Client: The target is an SgcJ/EcaC family oxidoreductase from Rudaea: MLPAIRLSTDLFRSATLRALCLAPLLSVAAAQTHTKASSVRDDDLADARRAILAVNADWIVAMRARDAHRAALAYAEDAVFVTREGRVLSGRVEIEKAVAARTMQGTTLVDGALQDDGLQRAGALVYEWGHSSLKWRTAEGGIQSTEGHFLTVWKRAPDAHWQIIRNLTL

The starting nanobody is: EVQLVESGGGLVQPGGSLRLSCTASGMISSAYAMGWYRQAPGNQRELAATISSVGYKSYADSVKGRFTISRDKNTVYLQMNSLKPEDTAVYYCHLVQLSESGSVKDYWGQGTQVTVSS

Computed backbone of the complex, before any changes:
Amino acid sequence: MLPAIRLSTDLFRSATLRALCLAPLLSVAAAQTHTKASSVRDDDLADARRAILAVNADWIVAMRARDAHRAALAYAEDAVFVTREGRVLSGRVEIEKAVAARTMQGTTLVDGALQDDGLQRAGALVYEWGHSSLKWRTAEGGIQSTEGHFLTVWKRAPDAHWQIIRNLTL
Amino acid sequence: EVQLVESGGGLVQPGGSLRLSCTASGMISSAYAMGWYRQAPGNQRELAATISSVGYKSYADSVKGRFTISRDKNTVYLQMNSLKPEDTAVYYCHLVQLSESGSVKDYWGQGTQVTVSS
Repeated sequence: MLPAIRLSTDLFRSATLRALCLAPLLSVAAAQTHTKASSVRDDDLADARRAILAVNADWIVAMRARDAHRAALAYAEDAVFVTREGRVLSGRVEIEKAVAARTMQGTTLVDGALQDDGLQRAGALVYEWGHSSLKWRTAEGGIQSTEGHFLTVWKRAPDAHWQIIRNLTL
Repeated sequence: EVQLVESGGGLVQPGGSLRLSCTASGMISSAYAMGWYRQAPGNQRELAATISSVGYKSYADSVKGRFTISRDKNTVYLQMNSLKPEDTAVYYCHLVQLSESGSVKDYWGQGTQVTVSS
């Protein structure tokens, strides 16, 4: 007899009050806690991302201007930069010297990208990793390309600005 | 997009002064650098001065001590003192930022002529 449909259907729909009773307070609290924590993390990371973009844009400008001192200001005083060749530059002063030596060769940055593959906050630190693709005009007028991967560790200083404390290029 | 509107060019005698200004519009972020490039006839466009969003400044050696760049929000100024005939060029306002994908994005004004002639 097909009336069994109504019997089963109505009883199952009443039994599916489980969807209305599935821990409503716990689910709401968990969702609110998750949303609040995620919102706070997203705000902090977005602020860091904006600051990192500004520092990276200024680095491009400083390199085009052959201003080694300005290029080095992105780095904390005790920053460490490891070159693709494995040379360790300890401190902003050594980083500035290395940049100055490069700019004296007459090369000029003409194009590029600093493409982030990831950005992750860990307490006071932000880890940025990605890919760089830079094109340089030589003194002879030719174009040279440098490509590589990077890991950059950023720290918010006590005055709230962001600085590079570690920079590894591969 | 970003638009750059320049003003302040003109004709001046050697030793004179001019002040260029450039206002950026259509931009929301403060995460950019602005400046001035110049191009004399037959030459490549070259940097004259830049200023970052936090006030870091750079100058070409040929203008150090004579030119002063400054910034008030979205407006950049170039005070040019002790002008020489070699300063004759079209001066272009420039803005650079990184896109969200990390690409360098350059924006240019229309240019304003500066002529230094006796």

Consultant: Both the structures and the effects on binding are computed estimates, untested by experiment.

Client: With each chain numbered sequentially, do the binder replacements V54L and V104A make it stick better?

Consultant: Yes, predicted binding improves. In CDR2, V54 has no stable contact, whereas L54 rests against target A54, V55 and D58, plausibly through its longer reach. In CDR3, A104 gives up valine's packing on target I60 and G112 but keeps the backbone hydrogen bond to G112. Binder S52 and Y56 also gain contacts with target D58. Neither replacement can take sole credit, and both enter the template, our best design so far.

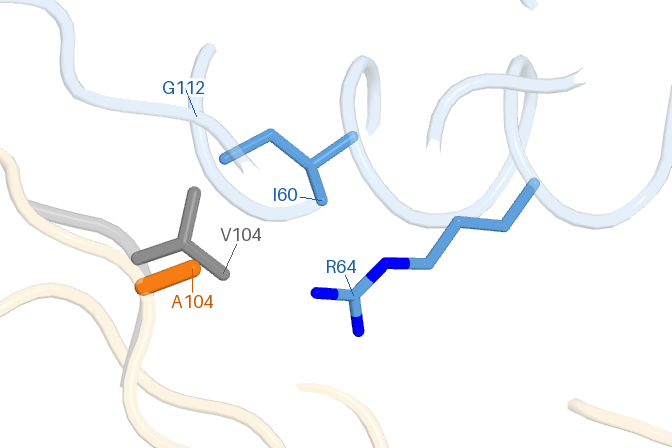
V104A beside target I60, R64 and G112, with the old side chain gray, the new one orange and target residues blue. Here and below, any dashes link polar atoms that lie close in one sampled model; the text goes by what most predictions agree on, which may be fewer bonds.

Client: How does T50P change affinity?

Consultant: It probably lowers it sharply. T50 in CDR2 lies against target V61, and with proline no reliable binding arrangement emerges. Proline lacks a backbone NH and may distort the strand. The template keeps T50.

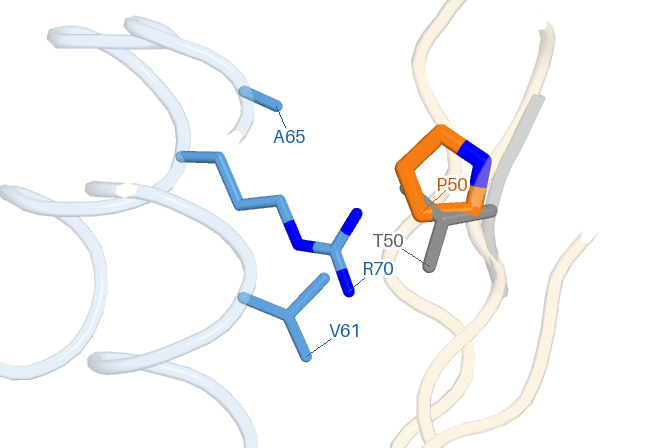
T50P laid onto the earlier design's pose, with target V61, A65 and R70.

Client: Is V96L likely to make the binder stickier?

Consultant: Yes, it is predicted to be stickier. V96 in CDR3 only grazes target V61 and R64, while leucine settles against I60 and V61. Better coverage of that hydrophobic patch seems to outweigh the loss of binder T50's packing on V61 and binder G102's backbone bond to target L114. L96 joins the template.

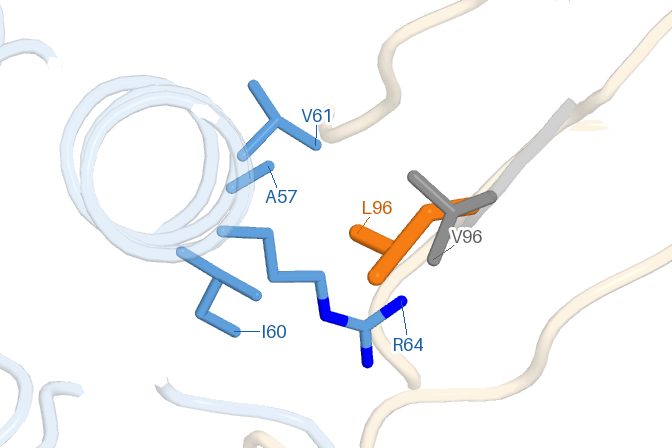
V96L with target A57, I60, V61 and R64.

Client: Which way does binding move with L98Y and S99P?

Consultant: Neither way, by prediction. In CDR3, Y98 keeps leucine's contacts with target L53, N56 and A57, and also touches L114 and hydrogen-bonds to its backbone. Binder position 99 just brushes target L53 either way. Binder A31 and T50 gain contacts, but L96 loses target V61, so the changes may cancel. The template stays.

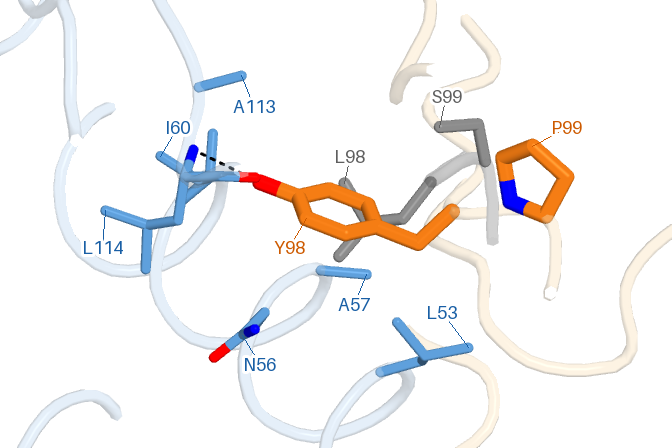
L98Y and S99P with target L53, N56, A57, I60, A113 and L114.

Client: Does S58R compromise recognition of the target?

Consultant: Yes, predicted recognition suffers badly. S58 in CDR2 nestles against target D67 and hydrogen-bonds to D67 and R70. With arginine the binder sits differently, and R58 meets target H69 and forms a salt bridge with target E96. A long, positive side chain probably fits poorly beside R70. The template keeps serine.

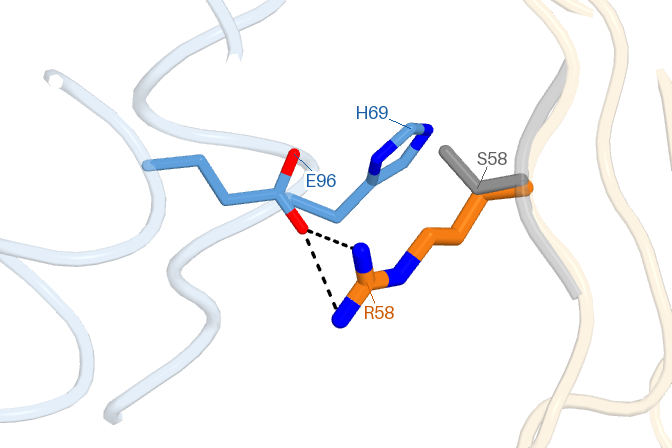
S58R with target H69 and E96, the old binder laid onto the new pose.

Client: Would S99R help or hurt the interaction?

Consultant: Neither, really, in the model. Like serine, arginine only skims target L53, suggesting that this CDR3 side chain contributes little. It is not carried forward.

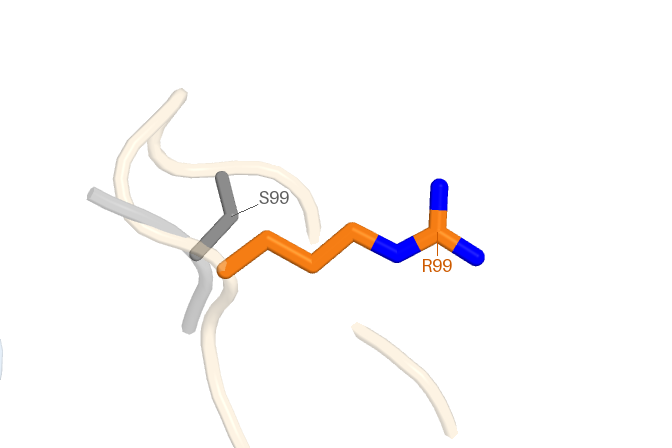
S99R, with no target residue close enough to draw.

Client: Does E100R make the binder stick better?

Consultant: No, predicted binding stays roughly where it is. E100 in CDR3 lightly touches target R49 and L53. Arginine packs against R49 but brings like charges together, which may offset any benefit. The template is unchanged.

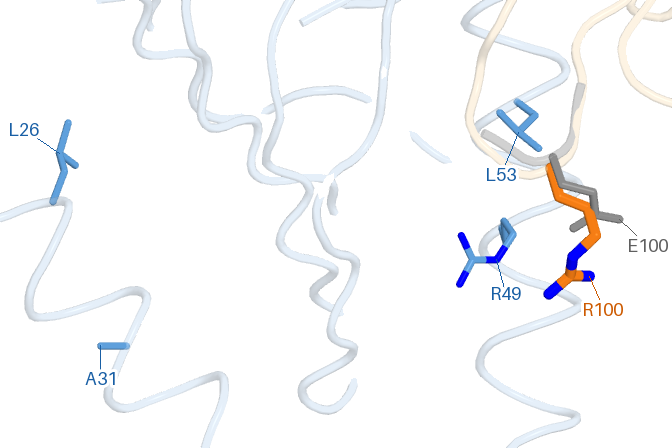
E100R with target L26, A31, R49 and L53.

Client: How do T50V and L54Q together change affinity?

Consultant: They are expected to lower it greatly. V50 turns threonine's glancing contact with target V61 into packing. Q54 hydrogen-bonds to target D58 and still touches A54, but loses leucine's packing on V55 and D58. Binder S52 and Y56 also stop packing against D58, and Y56 loses target L73. Looser CDR2 packing may be the cause, though this round cannot separate the replacements. Neither is kept.

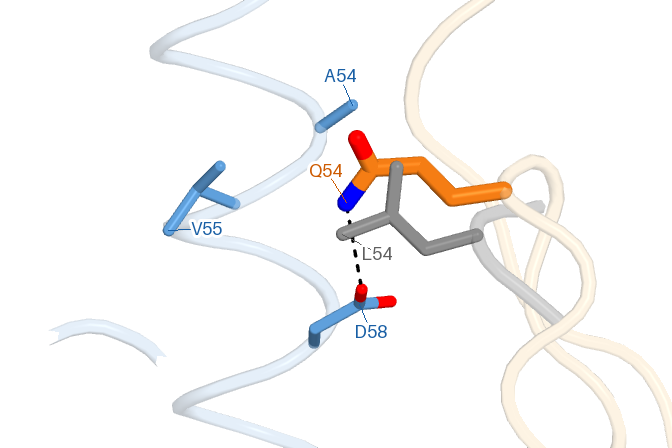
L54Q with target A54, V55 and D58.

Client: Are L96W and E100G likely to make it stickier?

Consultant: No, it is predicted to be far less sticky. W96 adds target A57 to leucine's I60 and V61 contacts, but the binder shifts and its L98 loses target N56. G100 merely grazes target L53. Since E100 has little contact to lose, tryptophan's bulk is the likelier cause. The template takes neither.

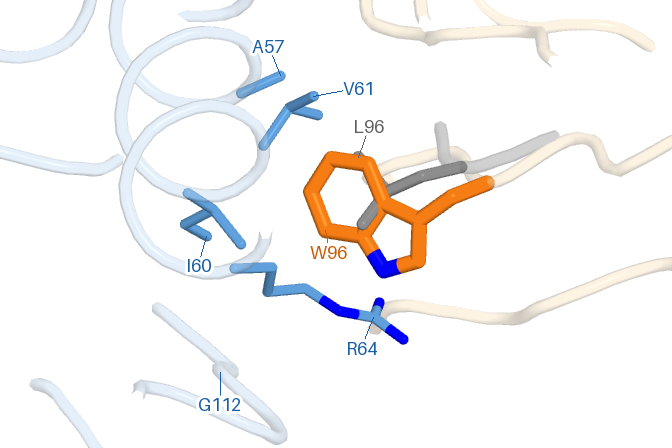
L96W with target A57, I60, V61, R64 and G112.

Client: For S30R with E100G, what is the direction of any change?

Consultant: Computed binding shows no real change. In CDR1, S30 brushes target R50 and A54, and R30 brushes only A54. The backbone of binder G100 hydrogen-bonds to target R49 without evident benefit. The template stays, and glycine's tolerance here points further toward tryptophan in the previous round.

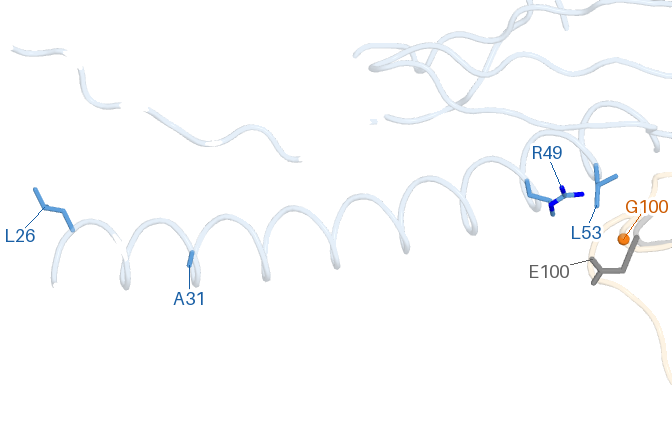
E100G with target L26, A31, R49 and L53.

Client: Do S52T and E100S compromise recognition?

Consultant: Yes, severely, according to the prediction. S52 in CDR2 sits against target D58 and hydrogen-bonds to it, whereas the variant cannot be placed on the target with confidence. Binder position 100 tolerates other replacements, so I suspect crowding by threonine's extra methyl group, though it is not isolated. Both are dropped.

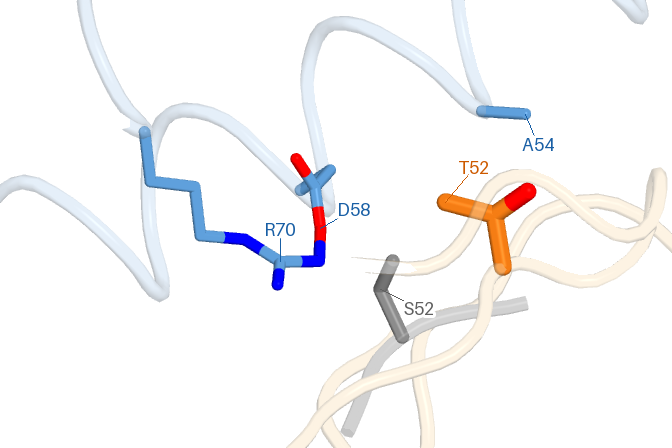
S52T with target A54, D58 and R70.

Client: Would D106M help or hurt?

Consultant: It is expected to hurt. D106 in CDR3 forms a salt bridge with target R64. Methionine still lies against that arginine, but packing apparently cannot make up for the lost charge pairing. Aspartate stays in the template.

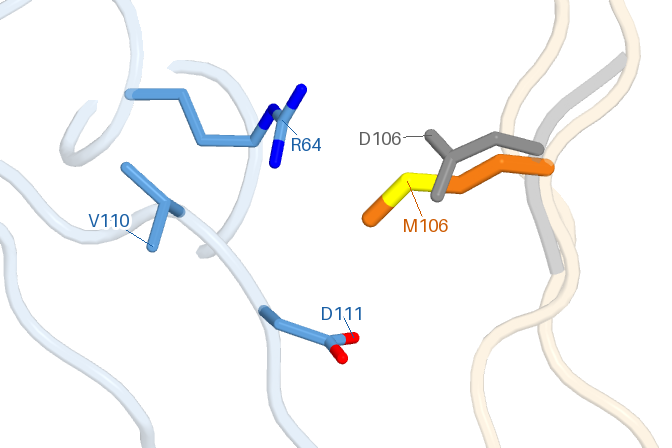
D106M with target R64, V110 and D111.

Client: Does the binder stick better with S58E and L96W?

Consultant: No, predicted binding is much worse. No dependable pose emerges, so there are no new contacts to read. Glutamate may be repelled by target D67, to which serine hydrogen-bonds, and tryptophan may crowd leucine's place on target I60 and V61. Either could be responsible, and neither is kept.

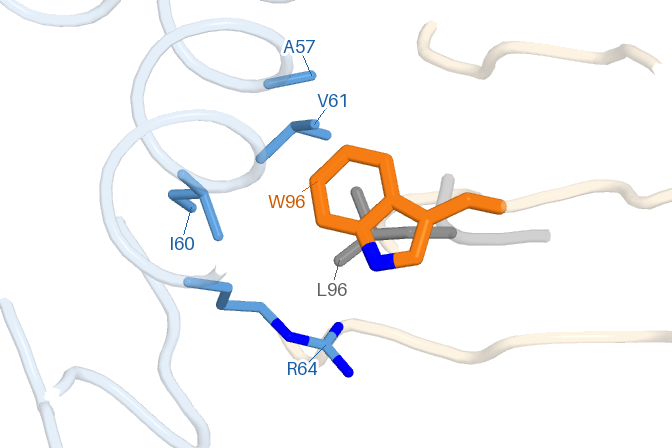
L96W with target A57, I60, V61 and R64.

Client: How do Y56W and S101N change affinity?

Consultant: They are predicted to leave it about the same. In CDR2, W56 preserves tyrosine's contacts with target D58, R70 and L73 and adds A74. In CDR3, N101 loses serine's hydrogen bonds to target Q115 and the D116 backbone. Binder T50 gains a backbone bond to target R70, while binder L98 loses target L53. Gains and losses may balance, and the template stands.

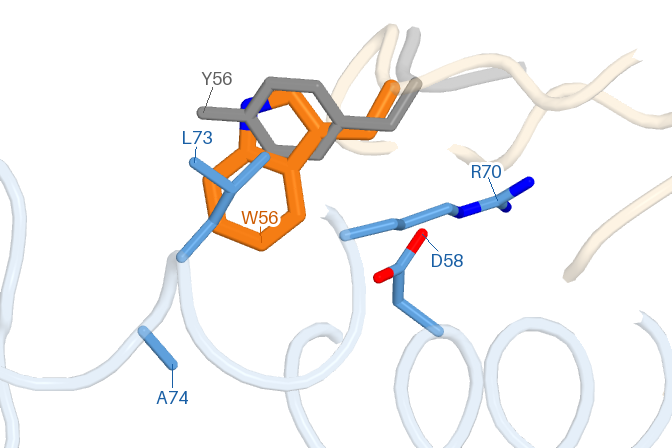
Y56W with target D58, R70, L73 and A74.

Client: Are S30F and L96H likely to make it stickier?

Consultant: No, the model makes it much less sticky. Unlike serine, F30 packs against target R50 and L53, and H96 adds target A57 to I60 and V61, so the contacts do not explain the drop. Burying polar histidine on a hydrophobic patch may be costly, but F30 cannot be cleared. Neither is adopted.

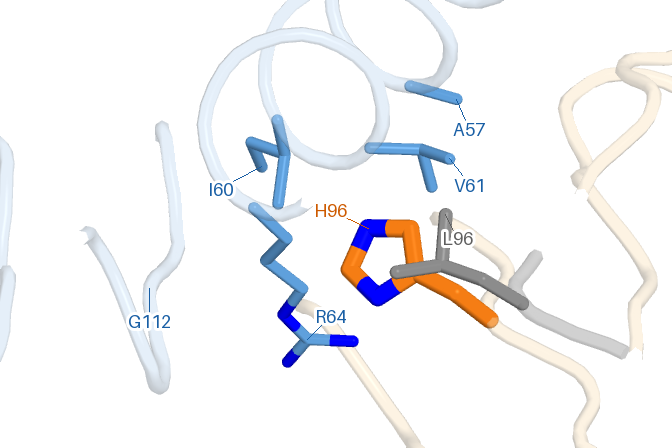
L96H with target A57, I60, V61, R64 and G112.

Client: Which way does binding go with L54W and Y56N?

Consultant: Steeply downward, by prediction. In the template, L54 covers target A54, V55 and D58, and Y56 covers target D58, R70 and L73. The variant shifts, and neither new residue holds a stable contact. Tryptophan may be too large, asparagine too small and polar, or both. The template is retained.

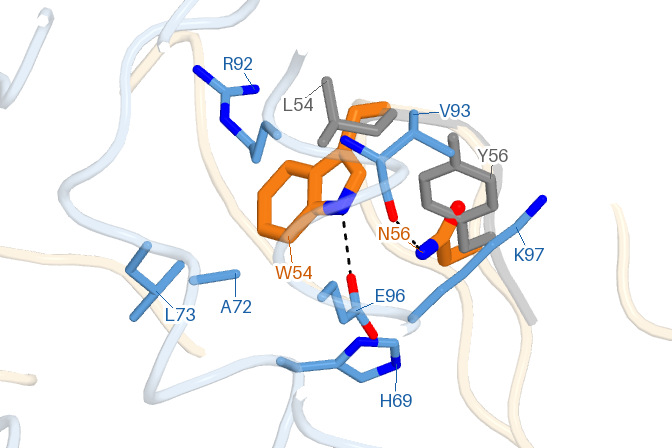
L54W and Y56N with target H69, A72, L73, R92, V93, E96 and K97, the old binder laid onto the new pose.

Client: Which design is best overall?

Consultant: The template carrying V54L, V96L and V104A, which has a confidently modeled interface and is predicted to bind far better than the start: EVQLVESGGGLVQPGGSLRLSCTASGMISSAYAMGWYRQAPGNQRELAATISSLGYKSYADSVKGRFTISRDKNTVYLQMNSLKPEDTAVYYCHLLQLSESGSAKDYWGQGTQVTVSS

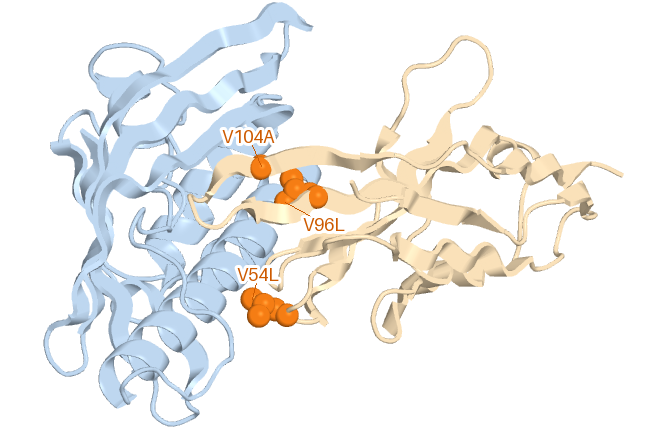
The final complex, with the target pale blue, the binder pale orange and side chains that differ from the start as orange spheres.

Client: What does this target want from a binder?

Consultant: The predictions favor medium-sized hydrophobic side chains along the target's helical face: binder L54 on target A54, V55 and D58, and binder L96 on target I60 and V61. Binder position 98 appears to accept leucine or tyrosine against target L53, N56 and A57, and position 56 a large aromatic against target R70 and L73.

Around that packing, they favor small hydrogen-bonding side chains, binder S52 facing target D58 and binder S58 facing target D67 and R70, plus a negative charge at binder 106 for target R64. Binder positions 99 and 100 look tolerant, and the backbone bond at 104 survives with alanine.

They argue against proline at binder 50, arginine at 58 and losing the charge at 106. On the less certain evidence of paired replacements, they also disfavor threonine at 52, glutamine or tryptophan at 54, asparagine at 56, glutamate at 58, and tryptophan or histidine at 96. Matching size and polarity seems to matter more to predicted binding than simply adding contacts.